# A nanobody against a PIN domain-containing protein

A tryptophan was the lone aromatic residue in the site considered here, a patch of helices and loops on a PIN domain-containing protein from Sphingomonadales. The binder was a nanobody of 113 residues. Every structure and binding outcome below came from computation rather than experiment.

Target sequence: MKLLLDTHVVLWWLRDDPRLGPRSRAMIAGGNNEILVSIATPWEVAIKYRIGKLDESSMAVLDAIGSAGMSVIDIRRPHLEALEKLPKGHGDPFDHFILAQAGAEAATLMTGDRQMAAYGIPCIGIS

Starting nanobody: EVQLVESGGGVVQPGGSLRLSCVASRITFRIYDFAWYRQTPGNQRDWLATITRRGRGYYADSVKGRFTVSRDNAKNTVYLQMNSLRPEDTALYYCRDLAHKYWGQGTLVTVSS

Co-folded model of the target and the binder:
Amino acid sequence: MKLLLDTHVVLWWLRDDPRLGPRSRAMIAGGNNEILVSIATPWEVAIKYRIGKLDESSMAVLDAIGSAGMSVIDIRRPHLEALEKLPKGHGDPFDHFILAQAGAEAATLMTGDRQMAAYGIPCIGIS
Amino acid sequence: EVQLVESGGGVVQPGGSLRLSCVASRITFRIYDFAWYRQTPGNQRDWLATITRRGRGYYADSVKGRFTVSRDNAKNTVYLQMNSLRPEDTALYYCRDLAHKYWGQGTLVTVSS
């Protein structure tokens, strides 16, 4: 299956953070799944690193994504079209864009944010 | 330019054990994740286990509890310890560098009475 990881899940995987549970880790590690990461993730990291809210640079995160065998997906026209069609809701622009990409790419979004599931895009949790 | 060389395969009776090795060269071994796969003729390669750069192992249900993946960064080597072997474990076993997606040549394991 195609799994698109939200920014928190990517960072928790790379850090061995226990907030990402064993079932989700097995799905990420499993050789039968295609693991995708949005370009929005390193973009958000770069913003937070520049202002001192995150200790890891976007370059370090990109290197680690590559070392784990994950694929970064860029912004494309269908992703923007999908974003414009999302219902009005709460959340930050990075999360909304990643959700739109998941829909446009026919990927399942892995997220700890239960509100993302309300948008009608296939989601799985972090257990 | 990355080279992966598997070894340790052979013929073993059901219930037996083998340890496979995968030696990696021309890479900074310690920063990459590796995985083991196996293949029978005419079939896709099946994922068995992943070892992360931090040393954590993950397993397919078909081998969990019987196989153990490990790594030795000083020797640039990934291991697969296979216990309680069954005839259905007969296959060509491959290791893989997940970042560069290179395959080794494989090592043959035959489990027969």
């Amino acid at each position: 299956m195609k799994l698109l990881l939200d920014t928190h899940v990517v960072l928790w995987w790379l850090r061995d953070d226990p907030r990402l549970g064993p079932r989700s880790r097995a799905m990420i590690a499993g050789g039968n799944n295609e693991i995708l990461v949005s370009i929005a993730t390193p973009w958000e990291v770069a913003i937070k690193y520049r202002i001192g809210k995150l200790d890891e640079s976007s370059m370090a995160v990109l290197d680690a994504i590559g070392s784990a065998g994950m694929s970064v997906i860029d912004i494309r026209r269908p992703h923007l079209e999908a974003l414009e069609k999302l219902p009005k809701g709460h959340g930050d622009p990075f999360d909304h864009f990643i959700l739109a990409q998941a829909g446009a790419e026919a990927a399942t979004l892995m997220t700890g944010d239960r509100q993302m599931a309300a948008y009608g895009i296939p989601c799985i949790g972090i257990s | 330019e990355v080279q992966l060389v598997e070894s340790g395969g052979g013929v073993v009776q059901p219930g037996g054990s083998l340890r496979l090795s995968c030696v990696a060269s021309r890479i900074t071994f310690r920063i990459y994740d590796f995985a083991w796969y196996r293949q029978t003729p005419g079939n896709q390669r099946d994922w068995l286990a992943t070892i992360t750069r931090r040393g954590r192992g993950y397993y397919a249900d078909s081998v969990k509890g019987r196989f153990t993946v490990s790594r030795d960064n000083a020797k640039n080597t990934v291991y697969l310890q296979m216990n309680s072997l069954r005839p259905e474990d007969t296959a060509l076993y491959y290791c893989r560098d997940l970042a560069h997606k290179y395959w080794g040549q494989g090592t043959l394991v035959t489990v027969s009475s």

Numbering runs sequentially along each chain and follows no antibody scheme. In the starting model, the binder's CDR2 laid Thr52 and Tyr58 against target Trp13, Thr50 against target Ala29, and Arg54 against target Leu14 and Asp16. Framework Trp47 covered target Ala29, Gly30 and Gly31, while Tyr32 of CDR1 and Ala99 of CDR3 met target Ser67. At each step, a script edited the incumbent, the best design so far.

Step 1. D33A removed a CDR1 carboxylate that grazed target Trp13, Ser67 and Ala68. With this edit, predicted binding came out weaker than for the incumbent, which was retained. Ala33 formed a backbone-to-backbone hydrogen bond with target Ser67, but this apparently did not make up for the smaller side chain.

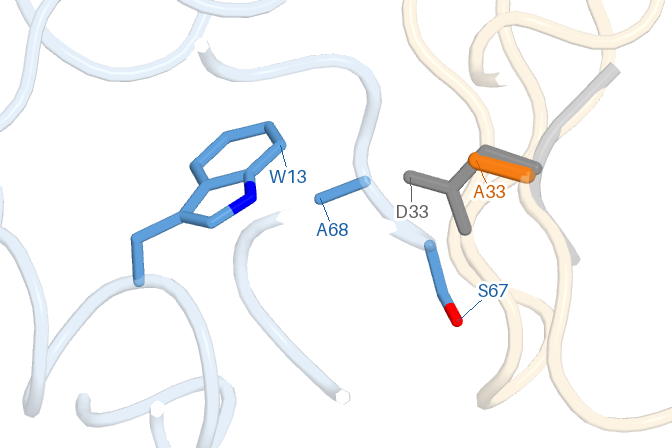
D33A beside target Trp13, Ser67 and Ala68, with the old side chain gray, the new one orange and target residues blue. Each close-up shows one of several predicted models, with close polar atoms joined by dashes; some don't hold up in repeat predictions, and the text doesn't count them.

Step 2. I31K, R54Y and L98M changed one residue in each CDR. Ile31 had brushed target Ser67, and Leu98 target Ala68 and Gly69; Arg54 had a hydrogen bond to the target's Leu14 backbone and a salt bridge to its Asp16. In their presence, modelled binding appeared enhanced, and all three were carried forward. Tyr54 kept the hydrogen bond and rested against Leu14 and Asp16, while binder Arg56 took over the salt bridge. Lys31 and Met98 remained peripheral. The exchange may have added packing without sacrificing the charge pair, though this step isolated no edit.

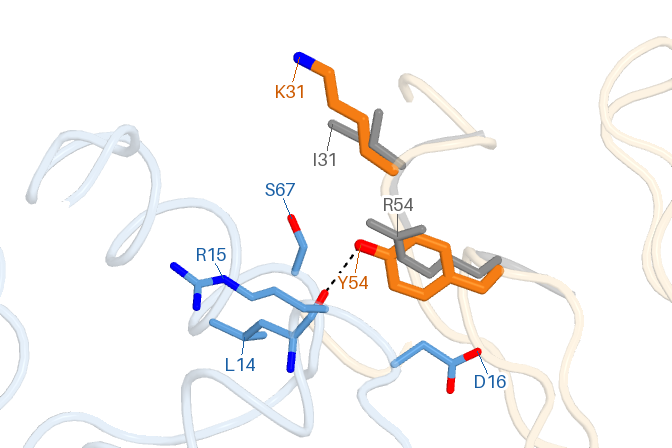
R54Y and I31K with target Leu14, Arg15, Asp16 and Ser67.

Step 3. D33A, Y54R and A99D replaced the aspartate near target Trp13, the tyrosine on target Leu14 and Asp16, and the alanine on target Ser67. Together they greatly weakened predicted binding and were discarded. The nanobody docked differently, with Arg54 on target Asp55, Asp99 hydrogen-bonded to target Tyr49, and Ala33 lacking a steady partner. Blame could not be divided among the three.

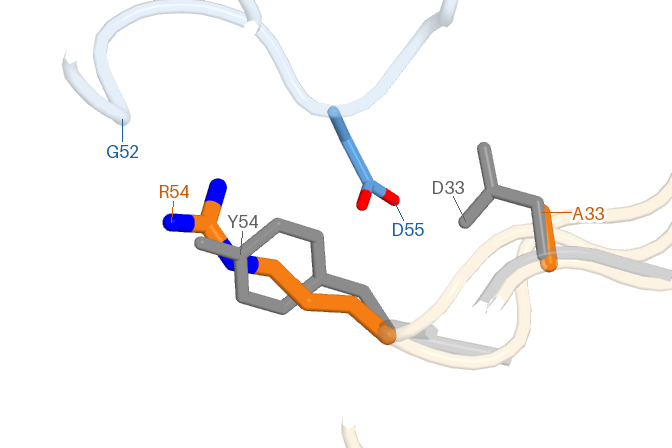
Y54R and D33A with target Gly52 and Asp55, the old binder laid onto the new pose.

Step 4. D33F put an aromatic ring in place of the aspartate that skimmed target Trp13, Ser67 and Ala68. The variant's predicted grip tightened, and it became the incumbent. Phe33 packed against Trp13 and Ala68 and made the backbone hydrogen bond with Ser67. Since alanine had made that bond too, the gain probably came from the ring covering the target's nonpolar indole and methyl groups.

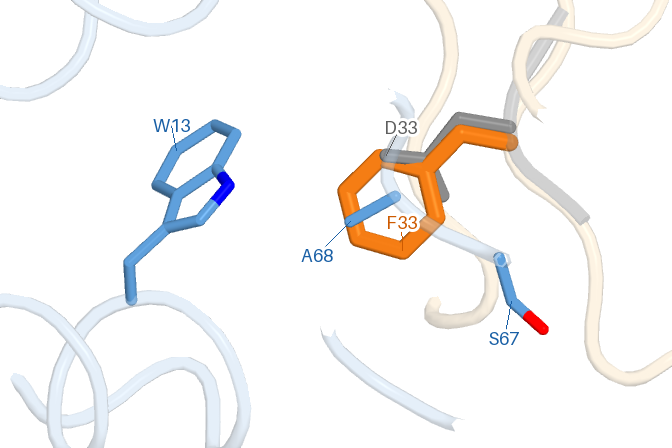
D33F with target Trp13, Ser67 and Ala68.

Step 5. Y32F removed the hydroxyl from a ring lying on target Ser67, and R56V removed a CDR2 arginine paired with target Asp16 but close to target Arg25. Computed binding came out about equal to that of the incumbent, which stayed. Phe32 preserved the packing, while Val56 scarcely reached Asp16. The hydroxyl seemed dispensable, and relief from charge repulsion may have offset the lost salt bridge.

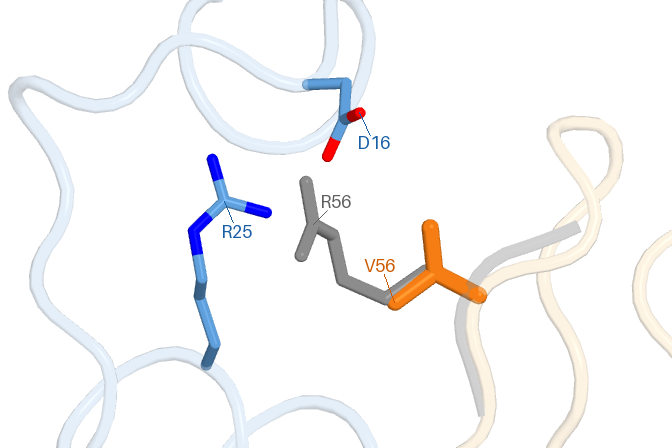
R56V with target Asp16 and Arg25.

Step 6. T52S took a methyl group from the CDR2 threonine resting on target Trp13. In its presence, predicted binding appeared sharply diminished, and the edit was dropped. Ser52 made no lasting contact. Binder Arg53 also lost a hydrogen bond that it had by then formed to the target's Leu14 backbone, and binder Tyr54 came off target Asp16. The methyl probably both fitted against the indole and helped seat the loop.

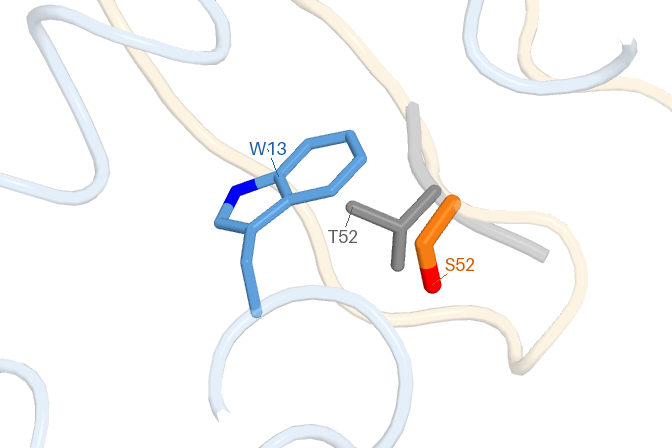
T52S with target Trp13.

Step 7. F33L and Y54R replaced two rings, the first on target Trp13 and Ala68, the second bonded to target Leu14 and now lying along Arg15 and Asp16. The pair weakened modelled binding and was set aside. Leu33 retained only the Ala68 packing, and Arg54 made glancing contacts. Binder Lys31 settled on target Ser67, but binder Arg53 lost its hydrogen bond and Arg56 its salt bridge. Flat rings seemed to suit these surfaces better, though the two effects were not separated.

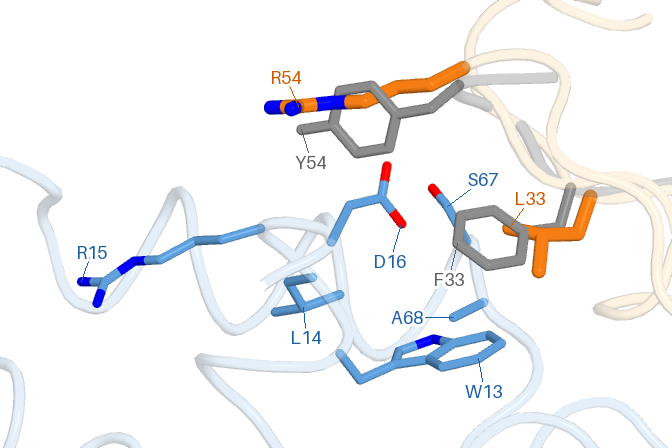
Y54R and F33L with target Trp13, Leu14, Arg15, Asp16, Ser67 and Ala68.

Step 8. R53L, Y54Q and Y58L altered both CDR2 residues bonded to the target's Leu14 backbone, along with the tyrosine that spanned target Trp13, Arg25 and Ala29 and hydrogen-bonded to Arg25. The predicted grip loosened greatly, and the incumbent stood. In a shifted pose, Leu53 met target Ser67, Leu58 met target Trp13 and Asp16, and Gln54 had no stable partner. Binder Asp61 gained a salt bridge to target Arg25, but binder Trp47 left the target's glycines and Tyr32 left its serine. The lost hydrogen bonds may have helped hold the original register.

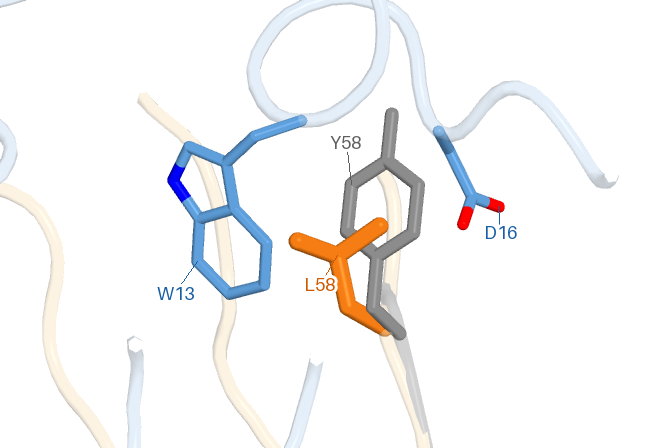
Y58L with target Trp13 and Asp16, the old binder laid onto the new pose.

Step 9. R53K, R56N and Y58L changed the arginines engaged with target Leu14 and Asp16, and again the tyrosine across target Trp13, Arg25 and Ala29. Computed binding came out far weaker than for the incumbent, so none was kept. The pose shifted: Lys53 paired with target Asp63, Asn56 lost steady contact, and Leu58 lay on target Trp13 and Asp16. Binder Trp47 and Tyr32 lost the same contacts as in step 8. Two similar shifts cast suspicion on the shared Y58L, although both variants also lacked Arg53.

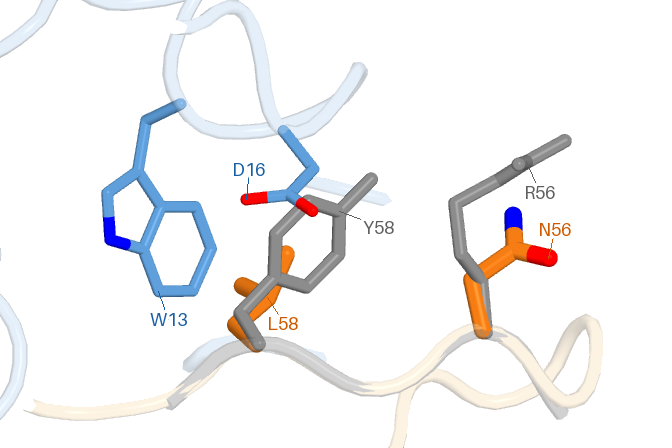
Y58L and R56N with target Trp13 and Asp16, the old binder laid onto the new pose.

Step 10. T50Y enlarged a CDR2 threonine that sat against target Ala29 and hydrogen-bonded to its backbone. With tyrosine present, predicted binding appeared greatly diminished, and threonine stayed. The nanobody could not be placed reliably, so no new contacts could be read. Plausibly the ring was too large for so close an approach to the helix.

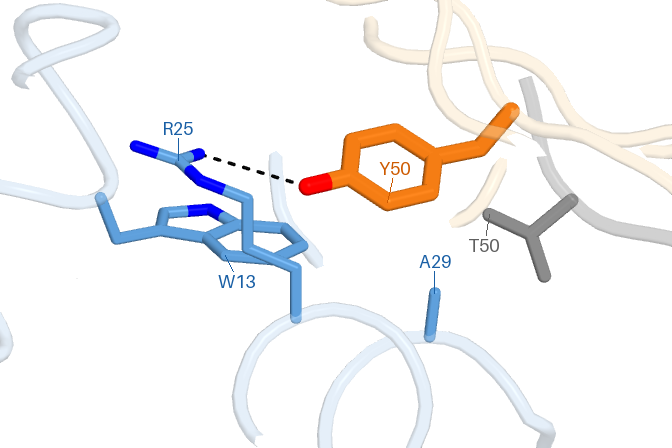
T50Y with target Trp13, Arg25 and Ala29.

Step 11. Y32W and F33Y exchanged the CDR1 rings lying on target Ser67 and on target Trp13 and Ala68, respectively. The edits left modelled binding essentially unchanged and were not adopted. Both new rings reproduced the old contacts, including the backbone bond to Ser67, which suggested that these positions accepted more than one kind of aromatic residue.

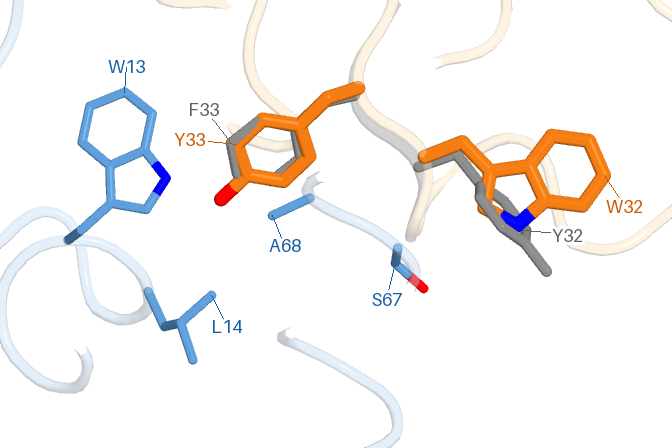
F33Y and Y32W with target Trp13, Leu14, Ser67 and Ala68.

Step 12. K31Q, A99H and K101T replaced a lysine grazing target Ser67, the alanine against that serine, and a CDR3 lysine with no regular partner. The variant's expected grip loosened, and it was discarded. His99 lay on target Gly66 and Ser67 and hydrogen-bonded to the Gly66 backbone, while Gln31 and Thr101 added nothing. The contacts did not explain the decline.

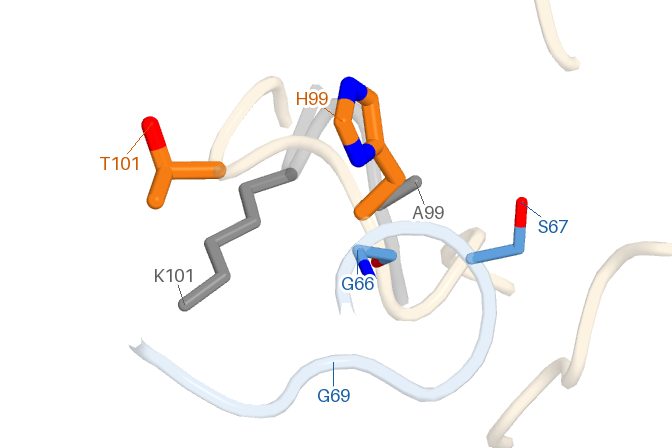
A99H and K101T with target Gly66, Ser67 and Gly69.

Step 13. Y54A cut back the tyrosine that bonded to the target's Leu14 backbone and covered its Arg15 and Asp16. Predicted binding came out weaker than for the incumbent, which kept its tyrosine. Ala54 held none of those contacts. This single edit supported the inference that the long, flat side chain contributed by reaching across the end of the target helix.

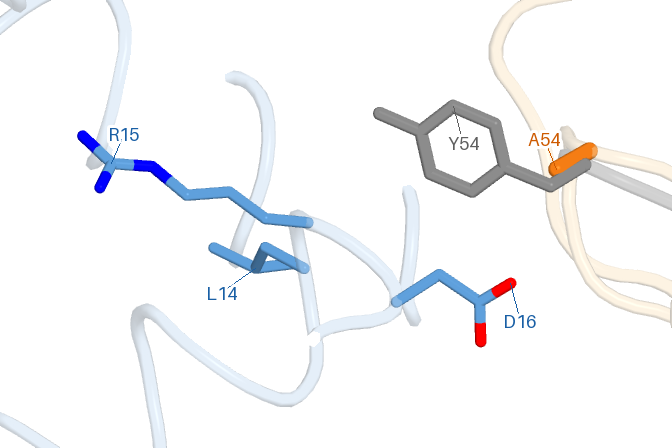
Y54A with target Leu14, Arg15 and Asp16.

Step 14. K31I restored the starting residue where lysine only brushed target Ser67. In its presence, computed binding appeared diminished, so lysine remained. Ile31 touched the serine just as lightly, but binder Tyr54 lost its hydrogen bond to target Leu14. Local contacts offered no explanation; a positive charge may have suited this edge of the site, which included target Asp63.

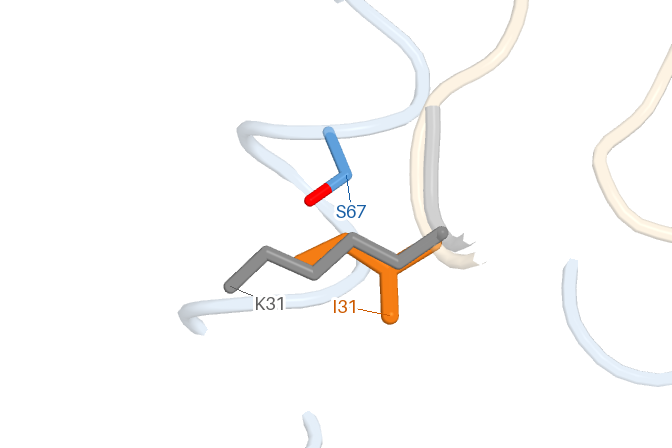
K31I with target Ser67.

Step 15. Y54D and A99S replaced the tyrosine along target Leu14, Arg15 and Asp16 and the alanine on target Ser67. They severely weakened predicted binding and were dropped. No trustworthy docking emerged. A carboxylate near target Asp16 could have added repulsion to the loss of the ring, but a contribution from Ser99 could not be excluded.

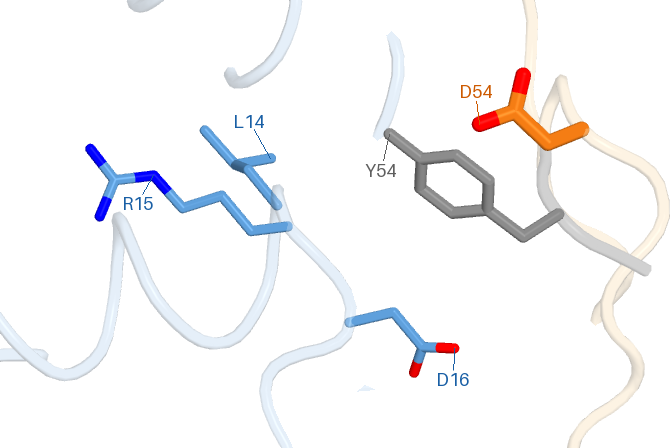
Y54D with target Leu14, Arg15 and Asp16.

Step 16. F33Y added a hydroxyl to the ring on target Trp13 and Ala68, and A99G removed the methyl against target Ser67. The modelled grip tightened, and this variant became the incumbent. Tyr33 kept the contacts of phenylalanine, Gly99 skimmed target Gly66, Ser67 and Gly69, and binder Lys101 gained a hydrogen bond to the Gly69 backbone. Glycine may have let CDR3 settle more favorably. That reading fitted the neutral result with Tyr33 in step 11, although neither edit was tried alone.

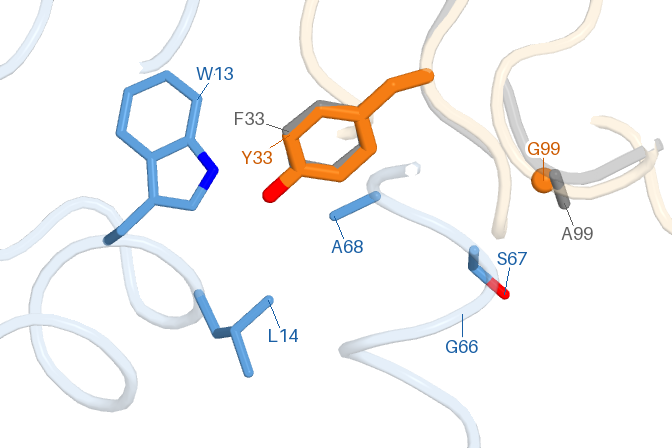
F33Y and A99G with target Trp13, Leu14, Gly66, Ser67 and Ala68.

Step 17. T50Y, applied to the new incumbent, again replaced the threonine bonded to the target's Ala29 backbone. Predicted binding appeared much diminished, and the edit was rejected. This time contacts could be read: Tyr50 lay on target Trp13 and Ala29 and hydrogen-bonded to target Arg25. Despite further gains elsewhere, the threonine's bond was gone, and binder Thr52, Arg53 and Trp47 lost their holds on target Trp13, Leu14 and Gly31, respectively. The ring probably won its contacts by displacing its neighbors.

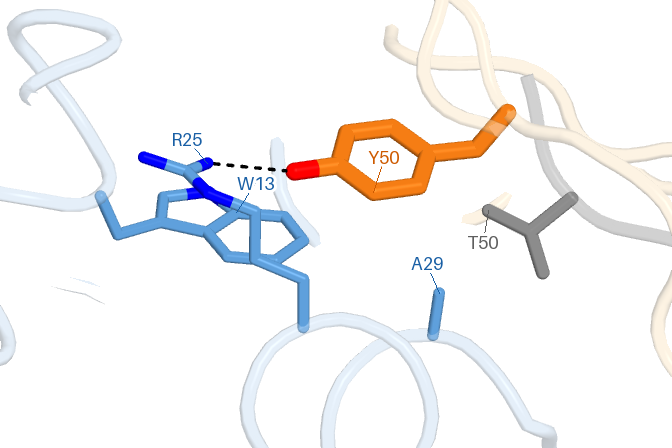
T50Y with target Trp13, Arg25 and Ala29.

Step 18. Y32N, Y33F and G99V changed the ring on target Ser67, the ring on target Trp13 and Ala68, and the glycine near target Gly66, Ser67 and Gly69. The combination greatly weakened computed binding, leaving the incumbent in place. Asn32 hardly reached Ser67, which Phe33 and Val99 now pressed against. Binder Lys31 lost the salt bridge it made to target Asp63 in the incumbent, and binder Tyr54 left target Asp16. Phenylalanine had served well before, so the missing ring at 32 or the added bulk at 99 was the likelier cause.

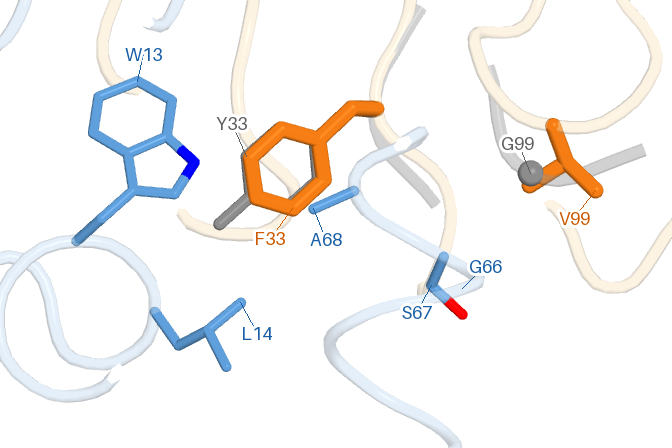
Y33F and G99V with target Trp13, Leu14, Gly66, Ser67 and Ala68.

The best design was that of step 16, which differed from the start by I31K, D33Y, R54Y, L98M and A99G. Its predicted binding was far stronger than that of the starting nanobody, and its interface was modelled with confidence.

Final nanobody: EVQLVESGGGVVQPGGSLRLSCVASRITFRKYYFAWYRQTPGNQRDWLATITRYGRGYYADSVKGRFTVSRDNAKNTVYLQMNSLRPEDTALYYCRDMGHKYWGQGTLVTVSS

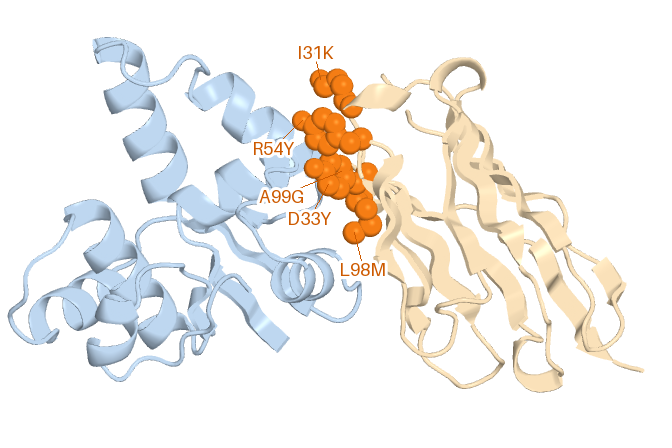
The whole final complex, with the target pale blue, the binder pale orange and side chains that differ from the start as orange spheres.

The predictions favored a binder that surrounded target Trp13 with phenylalanine or tyrosine at 33, threonine at 52 and, on less direct evidence, tyrosine at 58. Along target Leu14 to Asp16, they favored binder Tyr54, with Arg53 also bonding to the backbone; binder Arg56 seemed replaceable. At target Ala29 they favored the small, hydrogen-bonding Thr50, with binder Trp47 over the adjoining glycines. Along target Asp63 to Gly69, the preferred designs offered lysine at 31, an aromatic ring at 32 and glycine at 99, with binder Lys101 reaching the backbone. The value of binder Met98 was never isolated.

The predictions disfavored a bulky ring at 50, trimming the side chains at 33, 52 or 54, and returning 31 to isoleucine. Combinations with aspartate at 54, leucine at 58 or residues larger than alanine at 99 also fared poorly. In these models, new contacts did not repay the loss of the CDR2 fit around target Trp13 and Leu14.